# Mutating a nanobody against a Streptomyces response regulator

The target is a response regulator from Streptomyces: MPVVTPVPVPVPAAVRFKAACPDCRGRFELPAGALRLVIGASSRTTFYSFTCPECGAAVRKPAGERIIELLTGGGVRTLRLHTAP

The starting nanobody, numbered sequentially along its chain, is: EVQLVESGGGVVQPGGSLRLSCAASGFTIRSYVMYWYRQAAGIERELIAAIADEEIEIYVDSVKGRFTISRDNSENTMYLQMNSLRAEDTGLYYCATSLSSTTSYRLLYWGQGTLVTVSS

A model of the two together, with the target as the first chain:
């Protein structure tokens, strides 16, 4: 039953993310380039961020495994802040 | 034991709407990224939408503004609302999920698919 499939095709430039802004409480469509994924040494330093297109708020939200999977599969630029000793 | 069962496909005129369902069993959909793919005749399956926890979703541009992915965690069911359907949306629609751990590669489990035909 399981089918081995590569990560969803690295996003054609045409993929859009719909993300929620906690400040204005809206949901907005963003290109992959509008988001950043940061992977740190702990869950507190692993997050994604974007600037709300409506209200201008700097949004930062924790990124667990599901979020990392979706964002990396969607072509979001990923920065690693820490490498293991 | 893991199953994904799609339903809601059918024949519809251009401009019409359909709502697809993906009933999941053997796992809790809340815990995983859920995907919709479609496959037109002679073409490889293509991702059309996905949903992760924290209300972040992905759509390909060809369906944005027309399709909405959602889920009902209490019913363990995912949906795809398809509006303003076009002939090019014709195809077999699959739901899928990754049940892999934090590996670099994903193993996708697939449903059987439900056929959507948009014809005038």
């Amino acid at each position: 039953m399981p089918v081995v499939t590569p990560v969803p095709v690295p996003v054609p430039a045409a993929v859009r993310f719909k993300a929620a802004c906690p400040d204005c409480r809206g949901r907005f469509e963003l290109p992959a380039g509008a988001l950043r994924l940061v992977i740190g040494a702990s869950s507190r330093t692993t997050f994604y961020s974007f600037t709300c297109p409506e209200c201008g708020a700097a949004v930062r939200k924790p990124a667990g495994e599901r979020i990392i999977e979706l964002l990396t599969g969607g072509g979001v630029r990923t920065l690693r802040l820490h490498t293991a000793p | 034991e893991v199953q994904l069962v799609e339903s809601g496909g059918g024949v519809v005129q251009p401009g019409g709407s359909l709502r697809l369902s993906c009933a999941a069993s053997g796992f809790t959909i809340r815990s995983y990224v859920m995907y919709w793919y479609r496959q037109a005749a002679g073409i490889e399956r293509e991702l059309i939408a996905a949903i992760a926890d924290e209300e972040i979703e992905i759509y390909v541009d060809s369906v944005k503004g027309r399709f909405t992915i959602s889920r009902d965690n209490s019913e363990n069911t995912m949906y795809l609302q398809m509006n303003s359907l076009r002939a090019e949306d014709t195809g077999l629609y699959y739901c899928a999920t990754s049940l892999s751990s934090t590996t670099s590669y994903r193993l996708l489990y697939w449903g059987q698919g439900t056929l959507v035909t948009v014809s005038s």

Every structure and every effect on binding here is a computational call from a predicted interface, not a measurement.

## The binder's loops and the target's Arg66 and Glu69

The first design is Arg30→Gly + Ser104→Arg. In the binder, Arg30 of CDR1 only grazes target Arg66, and Ser104 of CDR3 has no lasting contact. Compared with the parent sequence, meaning the best design so far, the pair is predicted to preserve affinity. Gly30 hydrogen-bonds to target Arg66 through its backbone, which needs no side chain, while Arg104 finds no partner. Neither mutation is kept.

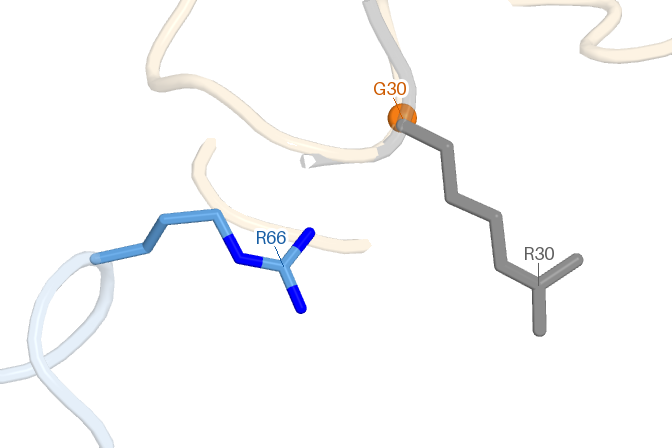
Arg30→Gly beside target Arg66, with the old side chain in gray, the new residue in orange and the target in blue. Each close-up shows one of several predicted models, with close polar atoms joined by dashes; the discussion ignores those that don't recur across predictions.

Glu55→Gln removes a charge from a CDR2 residue that brushes target Lys18, Ala19, Ala20 and Arg27. The computed result is no real change from the parent sequence. Gln55 pairs its backbone with that of target Ala20 and hydrogen-bonds to target Lys61. These bonds may only repay the cost of displacing water, and Glu55 stays.

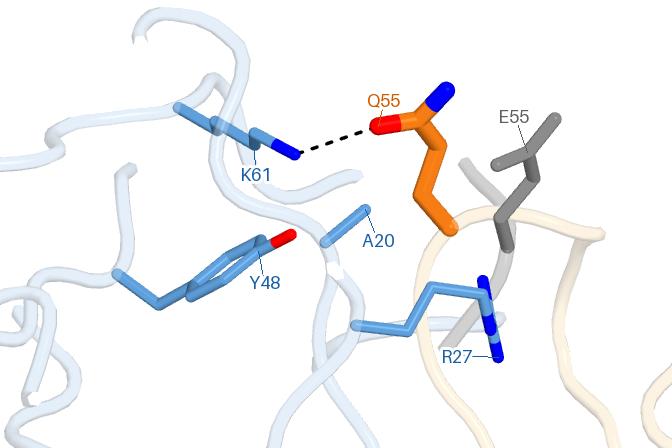
Glu55→Gln with target Ala20, Arg27, Tyr48 and Lys61.

Arg106→Lys alters a CDR3 residue that lies against target Glu69, forming a salt bridge and a hydrogen bond to its backbone. Predicted binding strength seems level with the parent sequence. Lys106 holds no steady contact, and binder Trp110 leaves target Thr5, so the contacts don't explain the tie. Arg106 is retained.

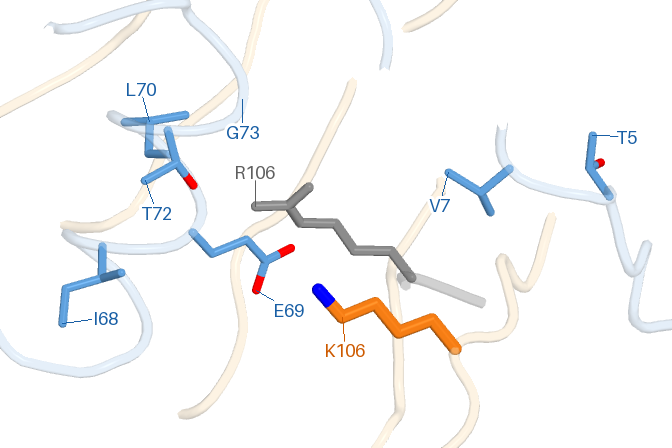
Arg106→Lys with target residues including Thr5, Val7 and Glu69.

Ser31→Trp puts a large ring in CDR1, where serine only skims target Arg66. The variant's modelled engagement with the target likely remains steady. Trp31 makes no more contact than serine, suggesting that the added bulk misses the interface. The starting nanobody remains the parent sequence.

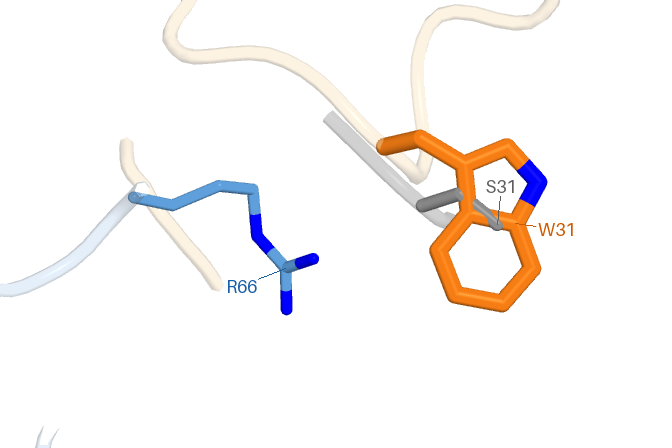
Ser31→Trp next to target Arg66.

## CDR2 and its neighbours

Next is Ile56→Leu + Thr103→Gly. Ile56 of CDR2 rests on target Phe17, Tyr48 and Leu70, while Thr103 of CDR3 has no stable partner. The predicted effect is improved engagement relative to the parent sequence. Leu56 reaches target Phe17, Ala19, Ile67, Leu70 and Leu71, and binder Glu55 settles against target Ala20. Leucine branches farther from the backbone than isoleucine, which may suit this hydrophobic pocket. Gly103 makes no steady contact, though an effect on its loop can't be excluded. Both mutations carry forward.

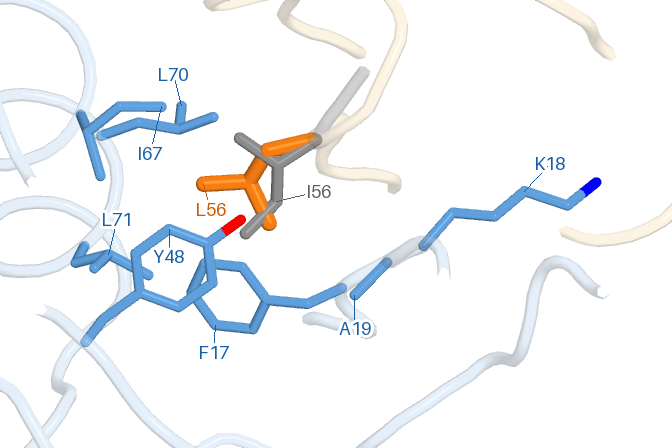
Ile56→Leu among target Phe17, Ala19, Tyr48, Ile67, Leu70 and Leu71.

Arg30→Ser + Glu54→Asp + Leu56→Asn changes that pocket residue along with Arg30 and CDR2's Glu54, whose backbones now bond to target Arg66 and Arg27 respectively. The combination is predicted to reduce affinity. Ser30 keeps its bond, but Asp54 hardly reaches Arg27. Asn56 hydrogen-bonds to target Tyr48 and packs only against Ile67, and binder Glu57 loses its salt bridge to target Arg27. A polar amide in a greasy pocket is a plausible cause, though Asp54 may contribute. The design is dropped.

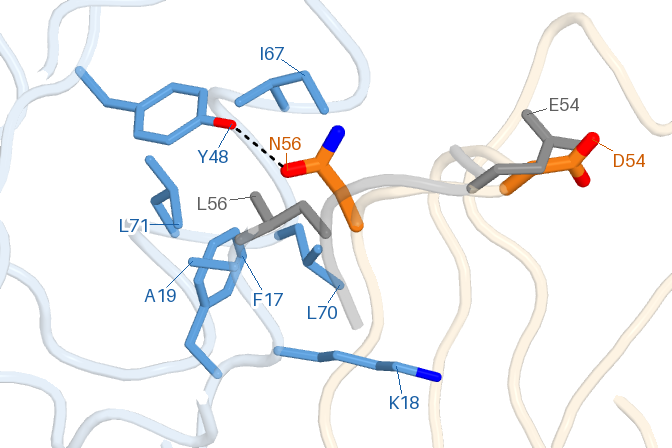
Leu56→Asn and Glu54→Asp, with target residues including Phe17, Tyr48 and Ile67.

Ser31→Asp + Leu56→Phe + Ser104→Arg replaces the pocket leucine and two serines with little or no target contact. The computed result is a large regression from the parent sequence. No reliable pose emerges, so there are no new contacts to read. The rigid phenyl ring may be too big for the pocket, but it is not tested alone.

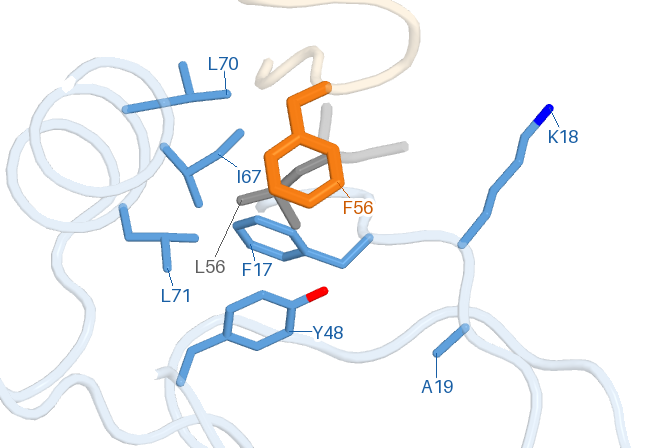
Leu56→Phe with target Phe17, Tyr48, Ile67 and Leu70.

In Tyr35→Asn + Tyr59→Trp, the CDR1 tyrosine being replaced hydrogen-bonds to target Glu69. The CDR2 one pairs backbones with target Arg16 and leans on Lys18. Predicted binding strength seems lower than for the parent sequence. Trp59 keeps the backbone bond and spreads over target Arg16, Phe17, Lys18 and Glu29. However, the shorter Asn35 loses Glu69, and binder Ala52 and Glu55 lose backbone bonds to the target. Those losses may outweigh the broader packing, and both tyrosines stay.

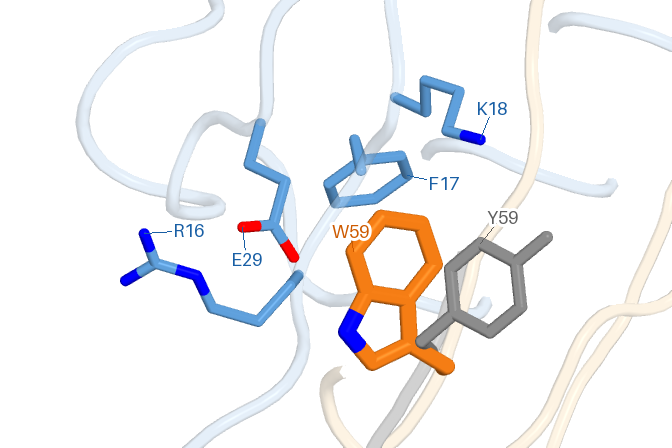
Tyr59→Trp with target Arg16, Phe17, Lys18 and Glu29.

Arg30→Val + Ser31→Tyr + Ser104→Phe returns to the rim, where Arg30's backbone bonds to target Arg66, Ser31 grazes it and Ser104 is free. Modelled engagement likely holds steady. Val30 makes the same backbone bond and neither ring finds a real partner, so these side chains seem to matter little. The parent sequence is unchanged.

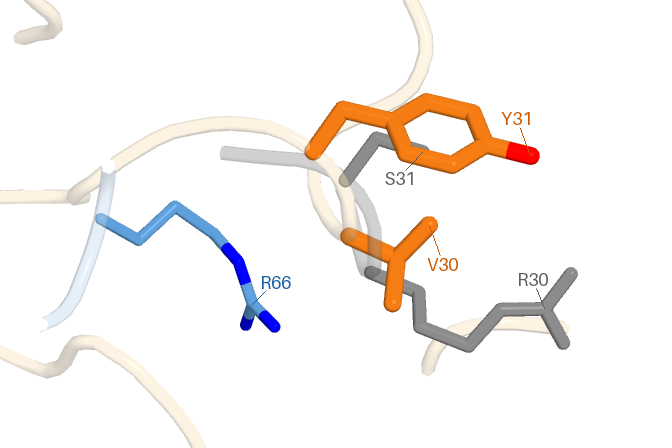
Arg30→Val and Ser31→Tyr near target Arg66.

Leu56→Asp + Arg106→Asn replaces both the pocket leucine and the arginine bridged to target Glu69. The predicted effect is sharply reduced engagement. The binder can no longer be placed with confidence. Burying a carboxylate among nonpolar side chains is costly, and giving up the salt bridge could add to the damage.

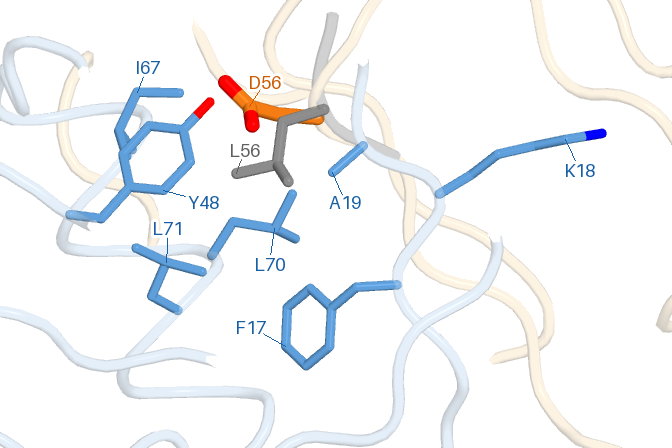
Leu56→Asp laid onto the earlier design's pose, with target Phe17, Tyr48, Ile67 and Leu70.

## The paired strand and the target's N-terminal tail

Glu57→Asp shortens a CDR2 residue that pairs backbones with target Lys18 and forms a salt bridge with target Arg27. This mutation is predicted to reduce affinity compared with the parent sequence. Asp57 keeps the backbone bond but loses the bridge, and binder Glu55 stops packing against target Ala20. A new contact between binder Leu108 and target Val7 apparently doesn't compensate. Since the charge is the same, reach is the likely issue.

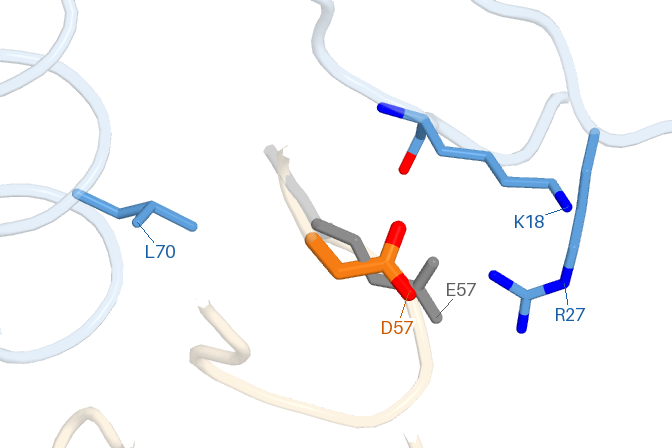
Glu57→Asp with target Lys18, Arg27 and Leu70.

Leu107→Tyr changes a CDR3 residue resting on Val4 in the target's N-terminal tail. The computed result is a step back from the parent sequence. Tyr107 still touches target Val4 and adds Pro6, so the contacts offer no explanation. Leu107 stays.

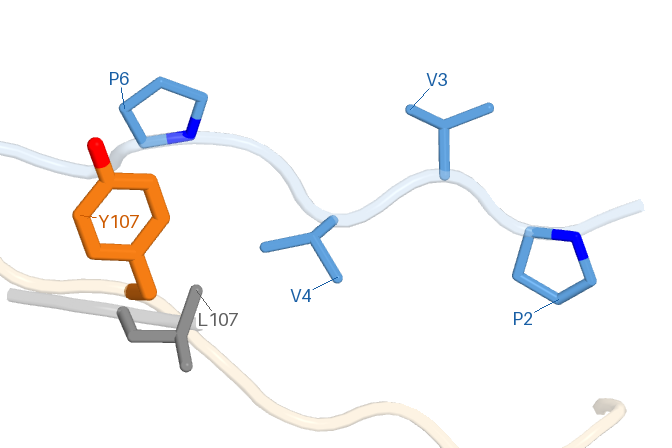
Leu107→Tyr beside target Pro2, Val3, Val4 and Pro6.

Ala52→Leu + Leu56→Gln + Tyr59→Ile works along CDR2. Ala52 is tucked against target Arg66, Ile67 and Leu70, Leu56 fills the pocket, and Tyr59 lies along target Arg16 and Lys18. Predicted binding strength seems far lower than for the parent sequence, and no dependable pose is found. Crowding at position 52 and polarity at 56 are both plausible, but can't be separated from the loss of the tyrosine.

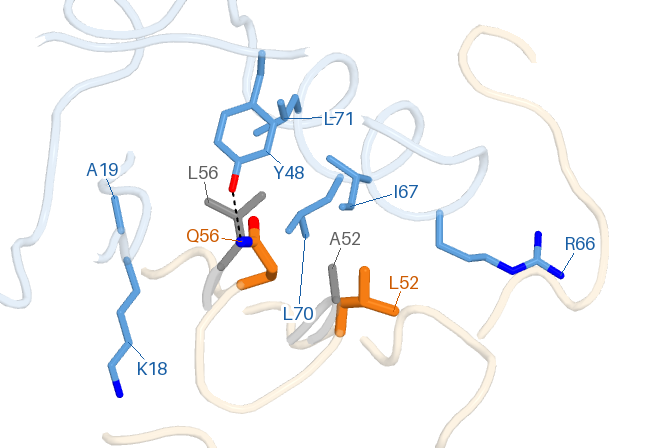
Leu56→Gln and Ala52→Leu with target Tyr48, Arg66, Ile67 and Leu70.

## The pocket and its charged rim

Glu55→Ala + Arg106→Ser removes two charges. In the parent sequence, Glu55 meets target Ala20 and forms a salt bridge with Lys61, while Arg106 bridges to target Glu69. Modelled engagement likely fades. Ala55 keeps only the backbone bond to Ala20, and Ser106 has no steady partner. The pose shifts, drawing binder Val33 off target Arg66 and Glu69 and bringing binder Leu47 onto target Leu70. Together the bridges may help fix the binder's orientation.

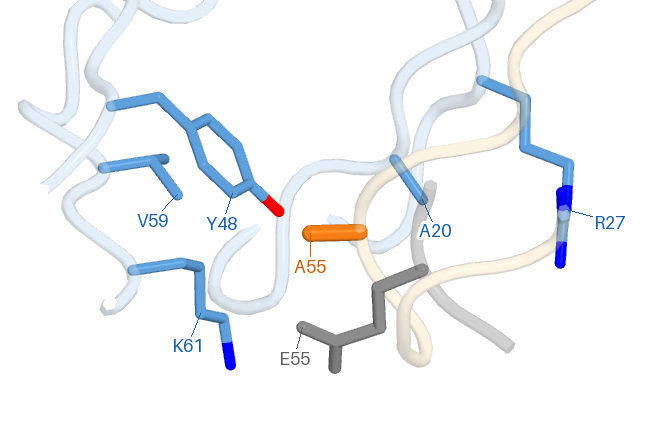
Glu55→Ala with target residues including Ala20, Arg27 and Lys61.

Leu56→Ile + Arg106→Glu restores the original pocket residue and reverses the charge facing target Glu69. The predicted effect is much weaker engagement, with no trustworthy pose. The starting design docks with Ile56, so repulsion between binder Glu106 and target Glu69 is the likelier reason for so large a drop. The parent sequence stands.

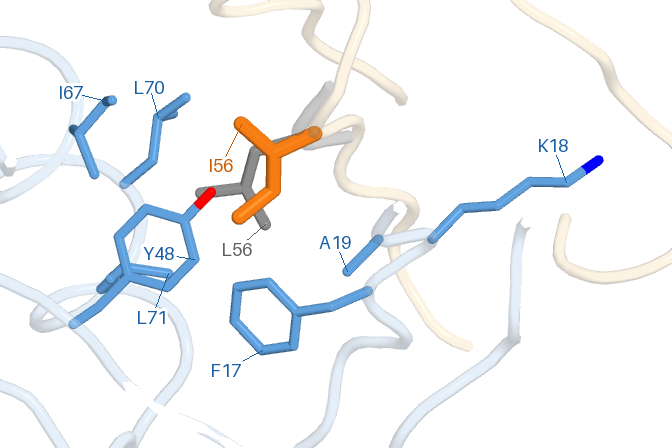
Leu56→Ile among target Phe17, Ala19, Tyr48 and Leu70.

Arg30→Glu + Glu55→Asp + Ser104→Leu changes, in order, the residue whose backbone bonds to target Arg66, the partner of target Lys61, and a free CDR3 position. The computed result is an improvement on the parent sequence. Glu30 only grazes Arg66, Asp55 keeps the Ala20 and Lys61 contacts, and Leu104 has no lasting partner.

The gains appear elsewhere in CDR3. Binder Arg106 and Leu108 form backbone bonds with target Val7 and Thr5, and binder Leu107 meets target Pro6. This closer pairing with the tail may explain the result, though no single mutation can take the credit. All three carry forward.

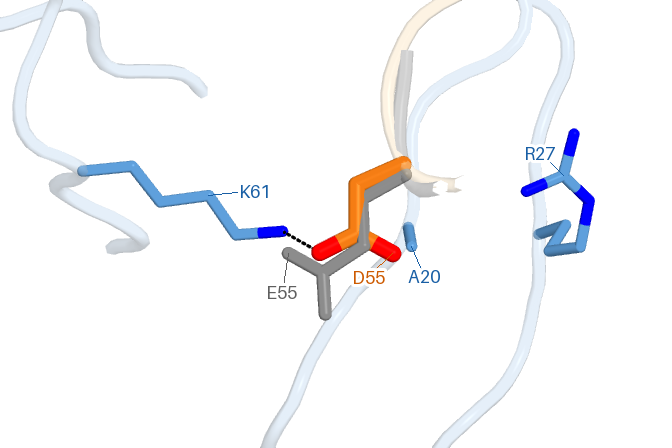
Glu55→Asp with target Ala20, Arg27 and Lys61.

Val33→Glu + Leu56→Val alters a CDR1 residue lying against target Arg66 and Glu69, along with the pocket leucine. Modelled engagement likely falls steeply. The binder adopts a different pose, with Glu33 on target Ile67 and Val56 reaching only target Phe17 and Ala19. Valine probably underfills the pocket, and target Glu69 may repel the new acid. Neither is kept.

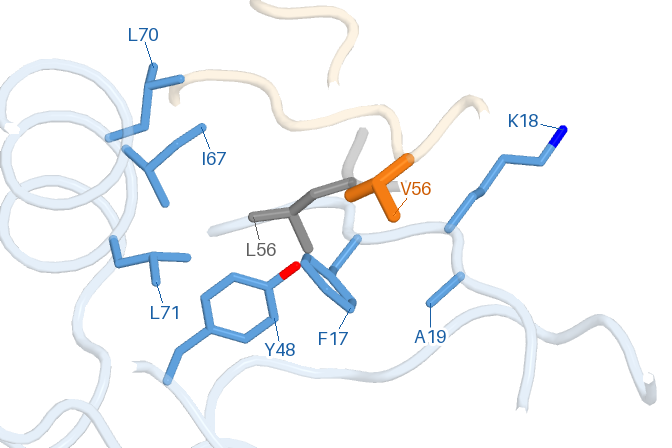
Leu56→Val with target Phe17, Ala19, Ile67 and Leu70.

Ile58→Leu moves a methyl branch in a CDR2 residue that sits on target Phe17 and Leu70. Compared with the parent sequence, it is predicted to enhance affinity. Leu58 keeps those contacts and also reaches target Val15, suggesting a better fit to this nonpolar patch. The mutation is made alone, so it earns the credit, and it is kept.

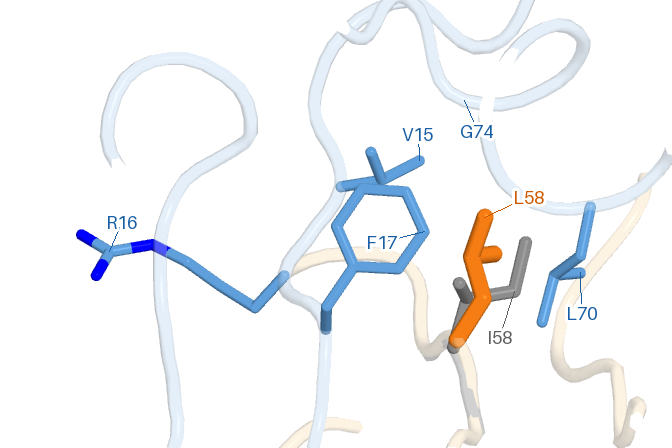
Ile58→Leu with target Val15, Phe17 and Leu70.

## The interface as a whole

The best design is Arg30→Glu + Glu55→Asp + Ile56→Leu + Ile58→Leu + Thr103→Gly + Ser104→Leu. It has a confidently modelled interface and is predicted to bind far better than the starting nanobody.

Its sequence is: EVQLVESGGGVVQPGGSLRLSCAASGFTIESYVMYWYRQAAGIERELIAAIADEDLELYVDSVKGRFTISRDNSENTMYLQMNSLRAEDTGLYYCATSLSSTGLYRLLYWGQGTLVTVSS

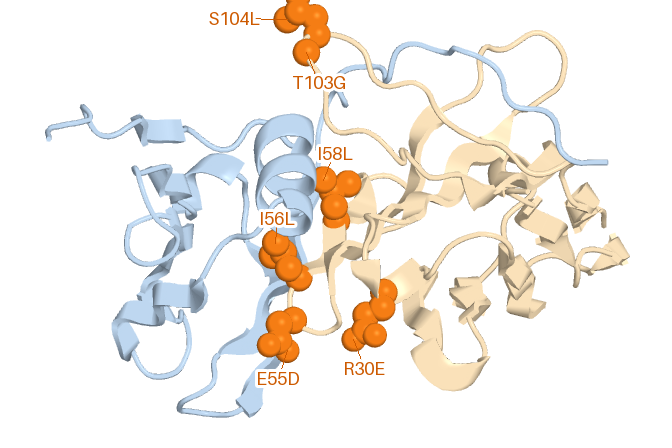
The final complex, with the target in pale blue, the binder in pale orange and side chains that differ from the start as orange spheres.

The predictions favor a binder built around CDR2. Binder positions 55, 57 and 59, with framework position 61, pair backbones with target Ala20, Lys18, Arg16 and Ala14. Between them, positions 56 and 58 face the hydrophobic surface around target Phe17 and Leu70, and the best design has leucine at both. Small Ala52 and nonpolar Val33 fit against the target's helix, with Tyr35 bonding to target Glu69, although these are only changed alongside other mutations.

Around that core, the predictions favor matched charges: an acid at binder position 55 for target Lys61, the full length of Glu57 for target Arg27, and a positive residue at 106 near target Glu69. CDR3 does best lying along the target's tail, with leucine preferred to tyrosine at 107. Binder positions 30, 31 and 104 accept varied side chains.

The main thing to avoid is a polar, charged, aromatic or undersized residue at binder position 56, since every design carrying one is predicted to bind less well, always with other mutations present. The predictions also argue against shortening Glu57, stripping the charges from positions 55 and 106 together, or placing an acid opposite target Glu69.